# Side-chain swaps in a minibinder for a fungal 3-oxoacyl-[acyl-carrier protein] reductase

Target, the reductase from Eurotiomycetes: MGCLEKKVIVVTGAGAGFGRGIVQRLTAESATVLAVDINEEANEETRSLCSLNPGAVGTLRADITQLSAWQNILSEALSLGNDRLDVVVNCAGVVHLAGPSHEMEEDEFDRVFRVNVKPLYLSTKVIVPWWKEHEKKGLFINLSSISEPRPRPNLVWYASSKGAVTVATKGLAAEYAVDGIRYNCIRPAVGETAMLGRVLGGQDTEEGRKKLLGTIPLGRVCQPSDVANMVCFLASDEAEFITGAAFDVDGGRGVS

Starting binder, 63 residues: MTSKELFKKMAENNLELIIVIADDDKEGKKKLDKEFRELRKIRRELKEKGEFNEEDEYKYAQI

The predicted pose of the binder on its target:
């Protein structure tokens, strides 16, 4: 695994879950990370968890659904990284309330696409021109989901938004390869969260956990570190020939 | 129900759905569909009052 020293990396959704784990892993590999989240307190918690790591962490509160936020993200990343930005990790995401697809509220549909998809467009719109103008190489790593190739009833619109992430990743990779700009995505399985223990701990805890784990051939839920390990590899110089790829970090769920 | 409590319940129901679908539990799905409709109503009410805050999701939604 290559060292990420001198890499300057933006991570969205940095305040919890996969994004938090990604920031922790990248700074352990000496990267300079701008941690971006709309929740300032959660974002600061992530930074404090990295205080002993060799890499550096800056924080920025931003609503990634706004064009102006991406202009600020670019400016802050360049300030933190001494006029360098190497990687953008689009990790922020939301899910709708699970229910029959025809009964979902329009504004919730709009929110899911606004948060999960629009930032790929906005980050491309803002950051690609900067890389091209300054003759820099760059990389986007986008978080999709195993829900895209394995959609479930009642979560169809969330899965659709993640399908859009995967398609955009492939199309943008093809378009910008000539400029040395790469795009890849990761499709994680259901992750370990504080809520998972409560759902499984309510009724028949061991039986519920067994049923959930039975859907995952490797027999455990995805941890933030599982995703972070893939992000670290993709951000490293060893991944230079990889673009337009989707990586299932799912314990085999996609083929079970 | 507050905005935070709504997101907590949404996350719990979304996780329970994974189990219900894996088991082909048709009665469990009907129950979750009913709970969805109740939570949808609560979400509408919170939005009408200006009490729905999307930032409350940050600790609960991981799918």
């Amino acid at each position: 695994m290559g060292c990420l020293e001198k890499k300057v990396i933006v991570v969205t959704g940095a305040g919890a879950g996969f994004g938090r784990g990604i920031v922790q892993r990248l700074t352990a590999e000496s990267a300079t990370v701008l941690a971006v989240d709309i929740n300032e307190e959660a974002n600061e918690e992530t930074r404090s968890l990295c205080s002993l790591n060799p890499g550096a962490v800056g924080t920025l509160r931003a609503d990634i659904t706004q064009l102006s936020a991406w202009q600020n993200i670019l400016s802050e990343a360049l300030s933190l990284g001494n006029d360098r930005l190497d990687v953008v990790v689009n990790c922020a995401g939301v899910v709708h309330l699970a229910g029959p697809s025809h009964e979902m509220e329009e504004d919730e549909f709009d929110r899911v696409f606004r948060v999960n998809v629009k930032p790929l467009y906005l980050s491309t719109k803002v950051i690609v021109p900067w890389w091209k103008e300054h003759e820099k190489k760059g990389l986007f790593i986008n978080l999709s989901s195993i829900s895209e190739p394995r959609p479930r009833p009642n979560l169809v619109w969330y899965a659709s938004s993640k399908g859009a992430v995967t398609v955009a990743t492939k199309g943008l990779a093809a378009e910008y390869a000539v400029d040395g700009i790469r795009y890849n995505c990761i499709r994680p399985a259901v992750g370990e969260t504080a809520m998972l223990g409560r759902v499984l701990g309510g009724q028949d805890t061991e039986e519920g956990r067994k049923k959930l784990l039975g859907t995952i051939p490797l027999g455990r839920v995805c941890q933030p570190s599982d995703v972070a390990n893939m992000v670290c590899f993709l951000a490293s110089d060893e991944a230079e020939f990889i673009t337009g790829a989707a990586f299932d970090v799912d314990g085999g769920r996609g083929v079970s | 129900m507050t905005s935070k409590e709504l997101f907590k319940k949404m996350a719990e129901n979304n996780l329970e759905l994974i189990i219900v679908i894996a088991d082909d539990d048709k009665e469990g799905k009907k129950k979750l569909d009913k709970e969805f409709r109740e939570l949808r109503k609560i979400r509408r009410e919170l939005k009408e009052k200006g009490e729905f805050n999307e930032e409350d999701e940050y600790k609960y939604a991981q799918i």

The binder meets the target with two helices and a C-terminal loop. Helix 1 lies along target Met195, Leu196 and Val199 and reaches Lys211. Helix 2 crosses the target loop from Leu97 to Pro100, then faces the acidic Glu103, Glu105, Asp107 and Glu108. The binder's loop passes target Arg111 and Arg114 and ends near Tyr158.

All structures and effects here are computed, and none is measured. Each mutant carries swaps in the binder and is compared with the working design, the best so far.

## p.Met10Lys + p.Asp23Ala

As a result of p.Met10Lys + p.Asp23Ala, predicted affinity increases, and this mutant becomes the working design. In helix 1, Met10 simply rests against target Leu97. Lys10 keeps that contact, adds target His96, hydrogen-bonds to the Val95 backbone and pairs with Glu108, despite the like charge of Arg111 nearby. Binder Ala23 still touches target Lys211 but gives up the salt bridge. Lysine's long stem and polar tip plausibly suit this mixed surface, though the pair does not show which swap helps.

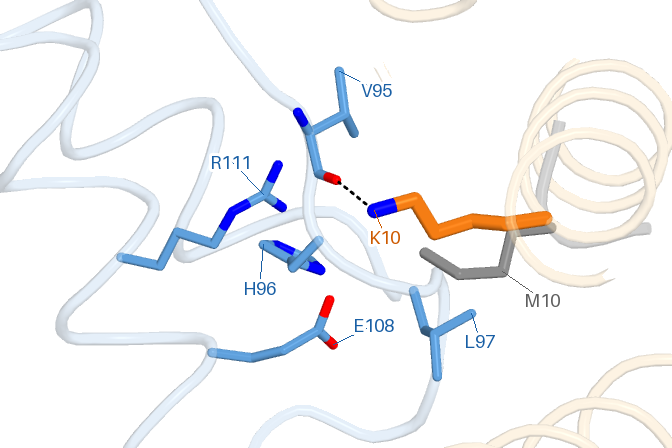
p.Met10Lys with target Val95, His96, Leu97, Glu108 and Arg111, showing the old side chain in gray, the new in orange and target residues in blue. Throughout, dashed lines are the polar contacts of just the one model drawn; the text counts only contacts that most of the models share.

## p.Leu39Met + p.Arg40Lys + p.Lys47Ile

Modeling p.Leu39Met + p.Arg40Lys + p.Lys47Ile appears to impair binding severely. In helix 2, Met39 and Lys40 reproduce the old contacts with target Leu97, Glu103 and Glu105. Uncharged Ile47 cannot keep the salt bridge to target Asp107, and binder Lys8 and Ala11 lose target Met195. The missing charge is a possible cause, but it is not isolated.

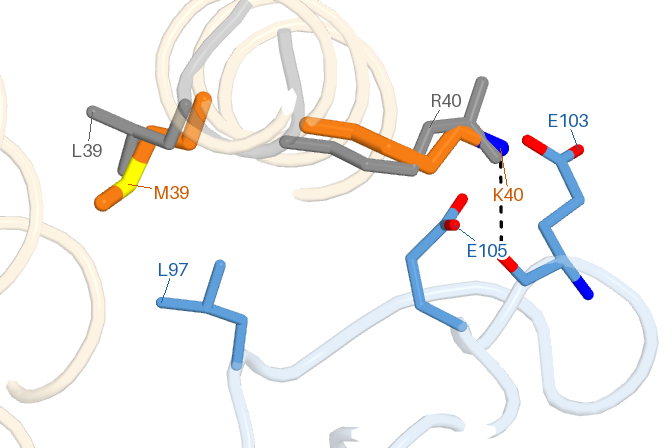
p.Arg40Lys and p.Leu39Met with target Leu97, Glu103 and Glu105.

## p.Glu12Gln + p.Phe36Trp + p.Glu54Met

After p.Glu12Gln + p.Phe36Trp + p.Glu54Met, the binder is expected to hold on far more loosely, and it cannot be placed reliably. In the working design, Glu12 in helix 1 pairs with target Arg198, and Glu54 in the loop with target Arg111 and Arg114. Binder Phe36 lies across target Leu97 to Pro100. Neutralizing the acids or enlarging the ring could each be responsible.

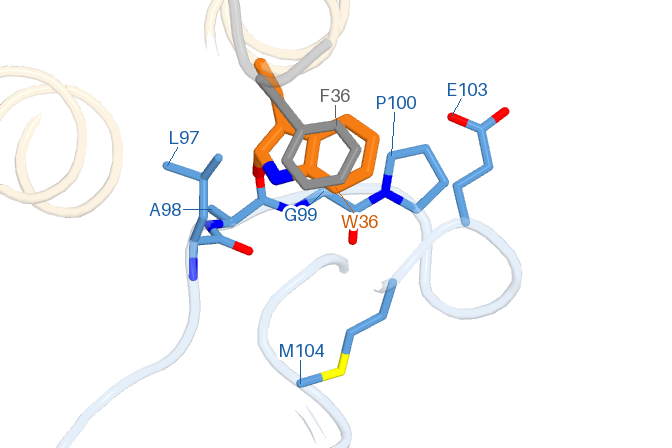
p.Phe36Trp with target Leu97 to Pro100, Glu103 and Met104.

## p.Ala22Met + p.Lys29Leu + p.Glu57Val

For p.Ala22Met + p.Lys29Leu + p.Glu57Val, the computed call is greatly weakened binding, with no trustworthy placement. Binder Ala22 sits against target Lys211 and Leu212, where methionine may not fit. The other swaps remove the groups that let Lys29 hydrogen-bond to target Asn154 and Glu57 pair with target Arg111.

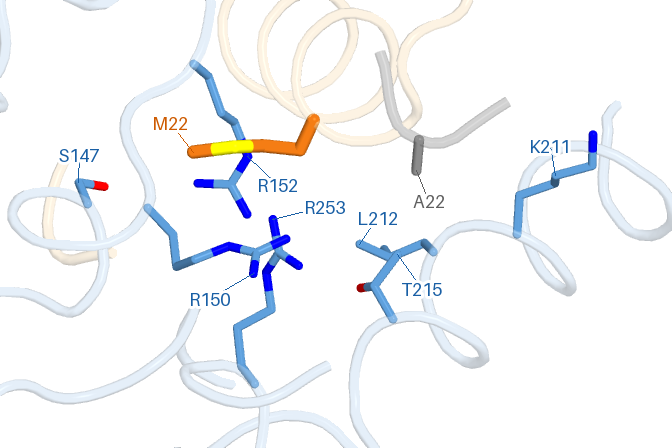
p.Ala22Met, laid onto the earlier design's pose, with target residues including Arg152, Lys211, Leu212 and Thr215.

## p.Ala61Pro

With p.Ala61Pro, predicted affinity holds about level, and the swap is not kept. In the binder's loop, Ala61 grazes target Gly93 and Val94, whereas Pro61 brushes Thr193. Binder Ile18 gains target Val190 while Lys10 loses its pairing with target Glu108. So light a contact seems to tolerate proline's rigid ring.

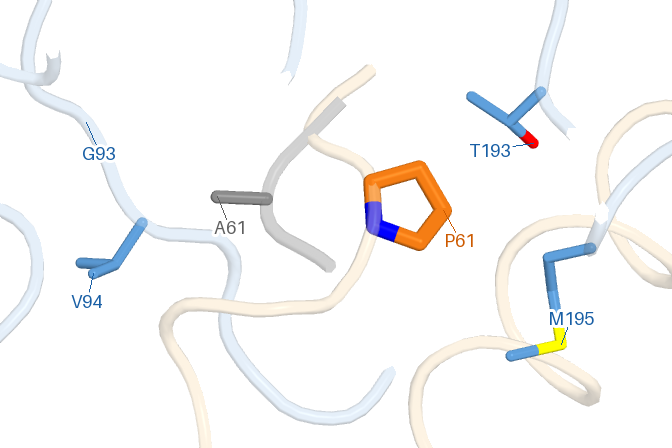
p.Ala61Pro with target Gly93, Val94, Thr193 and Met195.

## p.Arg43Lys

The swap modeled here is p.Arg43Lys, and it appears to impair binding. In helix 2, Arg43 pairs with target Asp107 and lies against Glu108. Lys43 forms salt bridges with both and with Glu105, while binder Ala22 loses target Leu212. The local contacts do not explain the decline, though arginine's broad, flat tip may fit this patch better.

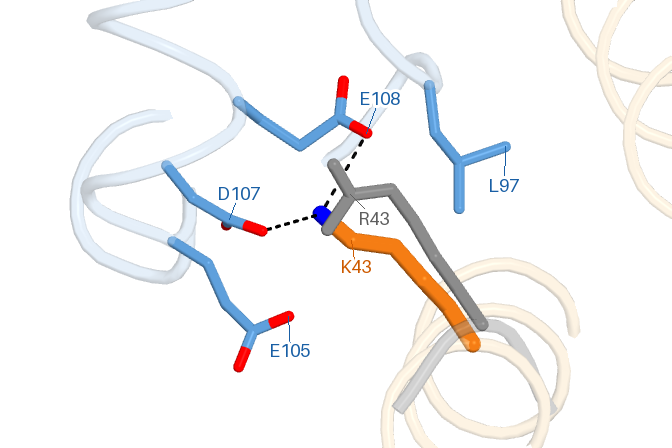
p.Arg43Lys with target Leu97, Glu105, Asp107 and Glu108.

## p.Leu39Met + p.Arg40His

After p.Leu39Met + p.Arg40His, the predicted grip is looser than the working design's. Binder Met39 keeps target Leu97. His40 touches target Leu97, Met104 and Glu105 and hydrogen-bonds to Glu108, but loses arginine's salt bridge and backbone hydrogen bond to Glu103. A shorter, mostly neutral ring may serve this acidic patch poorly, although Met39, common to both mutants at position 40, could also be at fault.

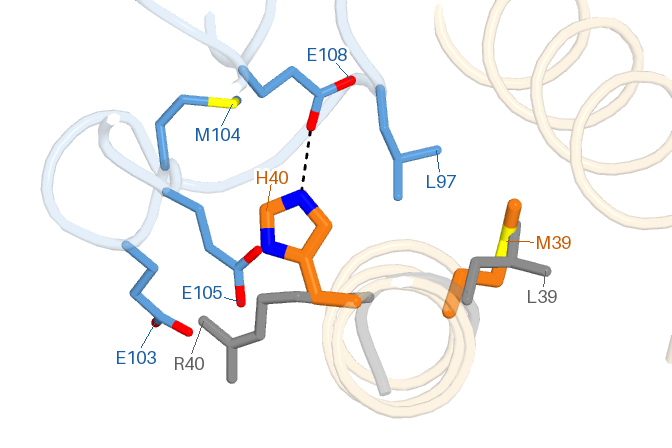
p.Arg40His and p.Leu39Met with target Leu97, Glu103, Met104, Glu105 and Glu108.

## p.Glu57Asp

For p.Glu57Asp, the computed call is improved binding, and the swap joins the working design. In the loop, Glu57 touches target Val94 and pairs with Arg111. Asp57 keeps the salt bridge and now lies against Arg111 itself, while binder Ala61 settles against target Val94. The shorter acid probably fits more snugly, enough to offset binder Lys10 losing target Glu108.

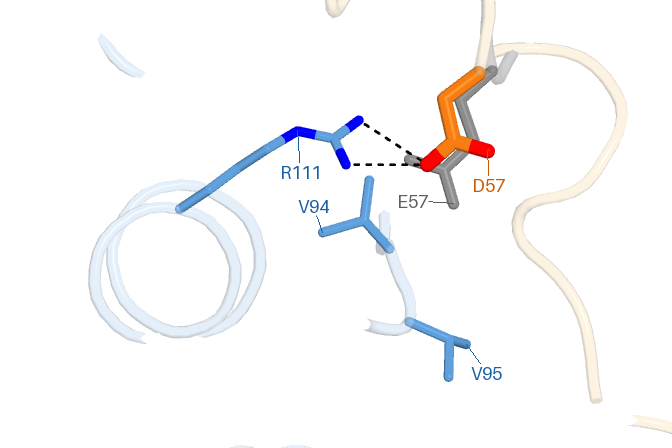
p.Glu57Asp with target Val94, Val95 and Arg111.

## p.Ile18Leu + p.Ile21Leu + p.Ala61Pro

As a result of p.Ile18Leu + p.Ile21Leu + p.Ala61Pro, predicted affinity increases, and all three swaps are carried forward. In helix 1, Leu18 keeps target Arg152 and Val190, while Leu21 adds Arg152 to its contact with Pro153. Binder Pro61 moves from target Gly93 and Val94 to Thr193, and neighboring Gln62 gains a hydrogen bond to the target's Cys91 backbone.

Leucine favors helices more than isoleucine does, and proline alone was neutral earlier. That hints at the leucines, but the swaps may act together.

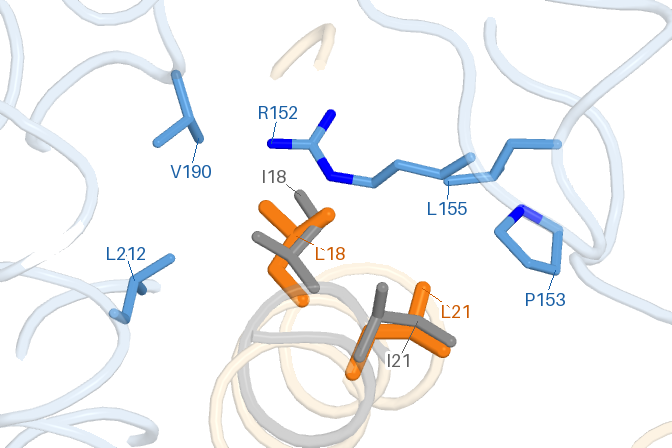
p.Ile18Leu and p.Ile21Leu with target Arg152, Pro153, Leu155, Val190 and Leu212.

## p.Ala22Pro + p.Tyr58Leu

Modeling p.Ala22Pro + p.Tyr58Leu appears to impair binding severely. The binder shifts, and Pro22 loses alanine's contacts with target Lys211 and Leu212. In the loop, Leu58 leaves the tyrosine's site at target Asn39 and Ala42 for Val95 and a backbone hydrogen bond to Arg111. Proline may distort helix 1, or the lost aromatic ring may unseat the loop.

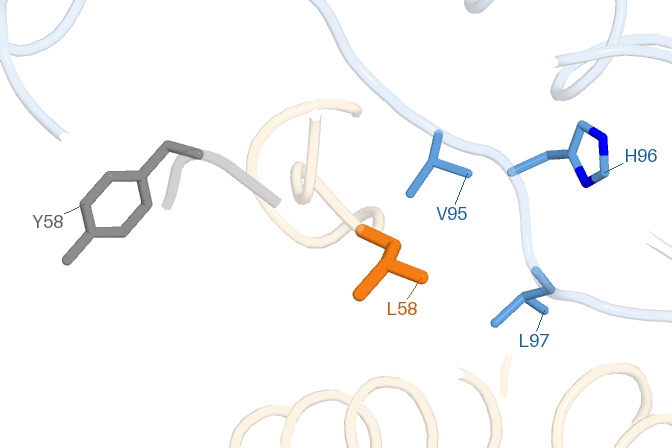
p.Tyr58Leu, with the old binder laid onto the new pose, beside target Val95, His96 and Leu97.

## p.Asp33Thr

After p.Asp33Thr, the binder is expected to hold on about as tightly as the working design, which stays unchanged. In helix 2, Thr33 keeps the contact with target Pro100 but drops the hydrogen bond to Asn154, as does binder Lys29. These bonds may contribute little, since water can replace exposed polar partners.

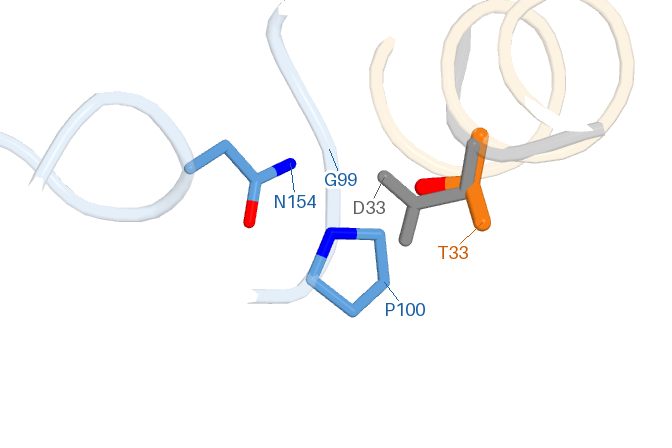
p.Asp33Thr with target Gly99, Pro100 and Asn154.

## p.Lys10Phe + p.Phe36Tyr + p.Arg37Lys

For p.Lys10Phe + p.Phe36Tyr + p.Arg37Lys, the computed call is weakened binding. Binder Phe10 retains target Leu97 but loses His96 and the Val95 backbone bond. Binder Tyr36 adds a hydrogen bond to the target's Glu103 backbone, and Lys37 keeps its salt bridge to that residue. However, the pairings of binder Arg40 with target Glu103 and binder Glu54 with target Arg111 disappear. These losses may outweigh the new bond, with no single swap clearly to blame.

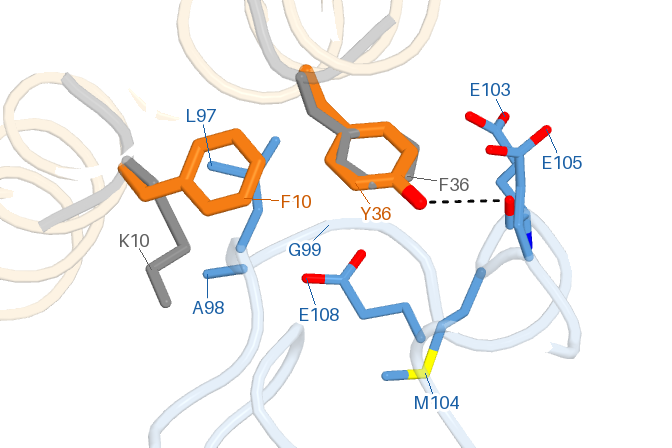
p.Phe36Tyr and p.Lys10Phe with target residues including Leu97, Ala98, Gly99 and Glu103.

## p.Phe7Glu + p.Glu54Asp + p.Asp57Gln

As a result of p.Phe7Glu + p.Glu54Asp + p.Asp57Gln, predicted affinity falls sharply. All three binder positions normally touch target Arg111. Glu7, in helix 1, makes no lasting contact, the shorter Asp54 keeps Arg111 but loses target Arg114, and neutral Gln57 touches Arg111 without a salt bridge. Together they likely dismantle a cluster of ring and charge contacts around the arginines.

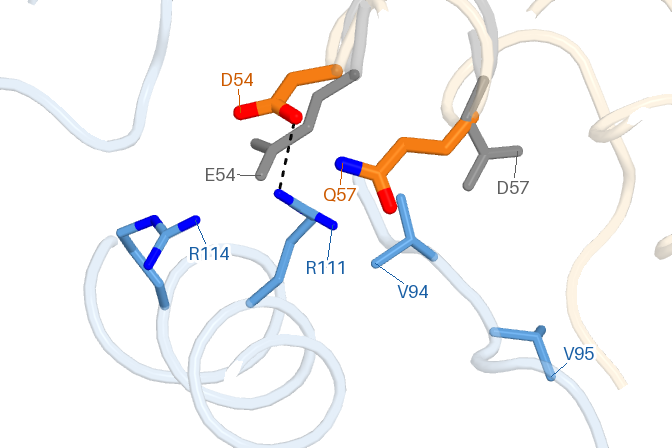
p.Glu54Asp and p.Asp57Gln with target Val94, Val95, Arg111 and Arg114.

## p.Ala23Asp

The swap modeled here is p.Ala23Asp, a return to the starting residue, and it appears to impair binding. Binder Ala23 only skims target Gly208 and Lys211. Asp23 restores the Lys211 salt bridge, but binder Leu21 loses target Pro153 and Lys29 loses target Asn154. The bridge may pull helix 1 out of its best position, which suggests that alanine contributed to the first mutant's gain.

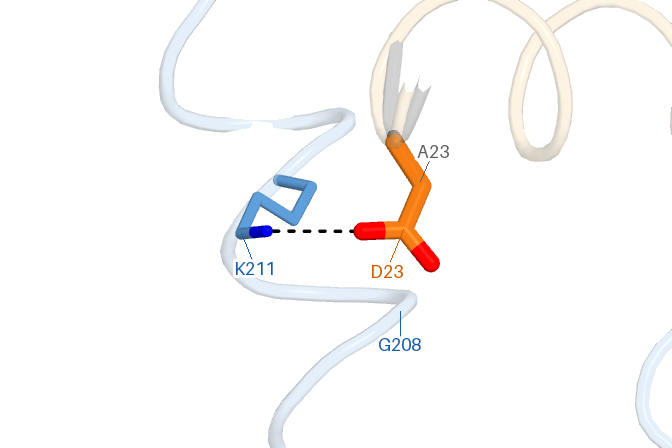
p.Ala23Asp with target Gly208 and Lys211.

## p.Lys8Glu + p.Gly28Ile

After p.Lys8Glu + p.Gly28Ile, the predicted grip is far looser, and no dependable binding position emerges. Binder Lys8 sits near the like-charged target Arg198, so an acid would seem to suit it, and Gly28 in helix 2 has no stable target contact. Contacts therefore offer no explanation. A branched side chain at position 28 might disturb the binder's own fold.

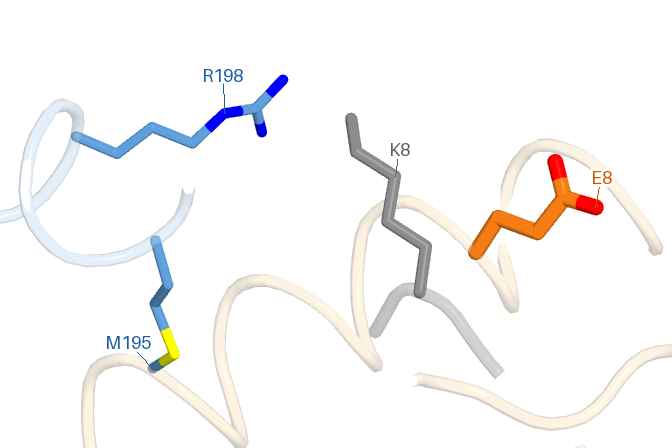
p.Lys8Glu with target Met195 and Arg198.

## p.Asp57Trp

For p.Asp57Trp, the computed call is greatly weakened binding. Binder Trp57 gives up both the close contact and the salt bridge with target Arg111, and only grazes Leu97 and Glu108. Binder Lys10 also loses target His96. The site apparently prefers a compact acid, consistent with aspartate outperforming glutamate and with the poor showing of mutants containing valine or glutamine here.

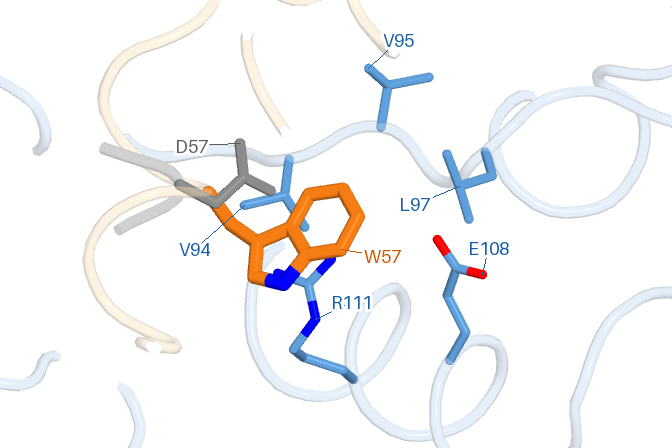
p.Asp57Trp with target Val94, Val95, Leu97, Glu108 and Arg111.

## p.Glu12Phe

As a result of p.Glu12Phe, predicted affinity drops steeply. Binder Glu12 lies against target Met195 and pairs with Arg198. Phe12 trades both for Val199, the binder shifts, and its Lys10 loses target Val95 and His96. Glutamate probably helps position helix 1, though the level result with p.Asp33Thr, which also loses this bridge, suggests the pairing is not the whole explanation.

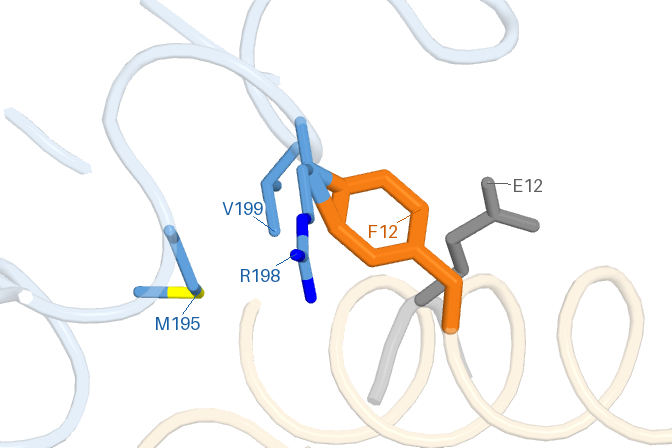
p.Glu12Phe with target Met195, Arg198 and Val199.

## p.Lys10Met + p.Ala23Asp + p.Asp33Tyr

Modeling p.Lys10Met + p.Ala23Asp + p.Asp33Tyr appears to impair binding severely. Binder Met10 keeps only target Leu97, and Asp23 again pairs with target Lys211. Binder Tyr33 spreads over target Gly99, Pro100 and Asn154, keeping the Asn154 hydrogen bond, while binder Glu54 loses its bridge to target Arg111. Asp23 alone costs less, so one or both of the other swaps probably add to the damage.

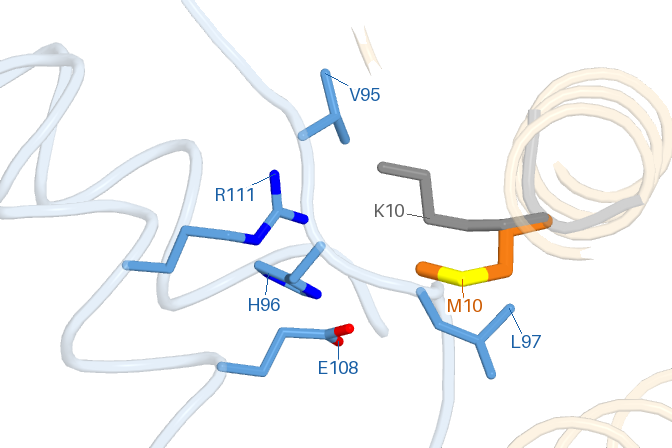
p.Lys10Met with target Val95, His96, Leu97, Glu108 and Arg111.

## The final design

The best design carries p.Met10Lys + p.Ile18Leu + p.Ile21Leu + p.Asp23Ala + p.Glu57Asp + p.Ala61Pro. Its interface is modeled with confidence, and it is predicted to bind far better than the start.

Final sequence: MTSKELFKKKAENNLELLIVLAADDKEGKKKLDKEFRELRKIRRELKEKGEFNEEDDYKYPQI

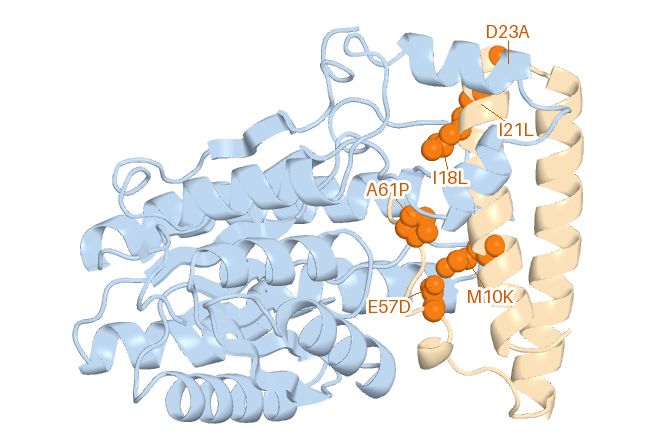
The whole final complex, with the target in pale blue, the binder in pale orange and side chains that differ from the start as orange spheres.

## What this target wants

Along helix 1, the predictions favor aliphatic side chains: Leu15 and Ile19 around target Val199, Leu18 and Leu21 against target Arg152, and small alanines at 22 and 23 near target Lys211. They also favor Glu12 beside target Met195 and Arg198, and Lys10 reaching the target's Val95 backbone, although position 10 is never varied alone.

On helix 2, the favored design lays Phe36 across target Leu97 to Pro100 and presents Arg37, Arg40, Arg43, Arg44 and Lys47 to the acidic patch, with arginine preferred over lysine at 43. The binder's loop answers target Arg111 and Arg114 with Glu54 and the short Asp57, and its final residues hydrogen-bond to target Cys91 and Tyr158, among others. Binder positions 33 and 61 allow some variation.

The predictions disfavor large aromatics at binder positions 12 and 57, aspartate at 23, and combinations that strip charges from the paired patches. An added salt bridge does not by itself improve predicted binding, so each swap is best judged by what the whole interface keeps.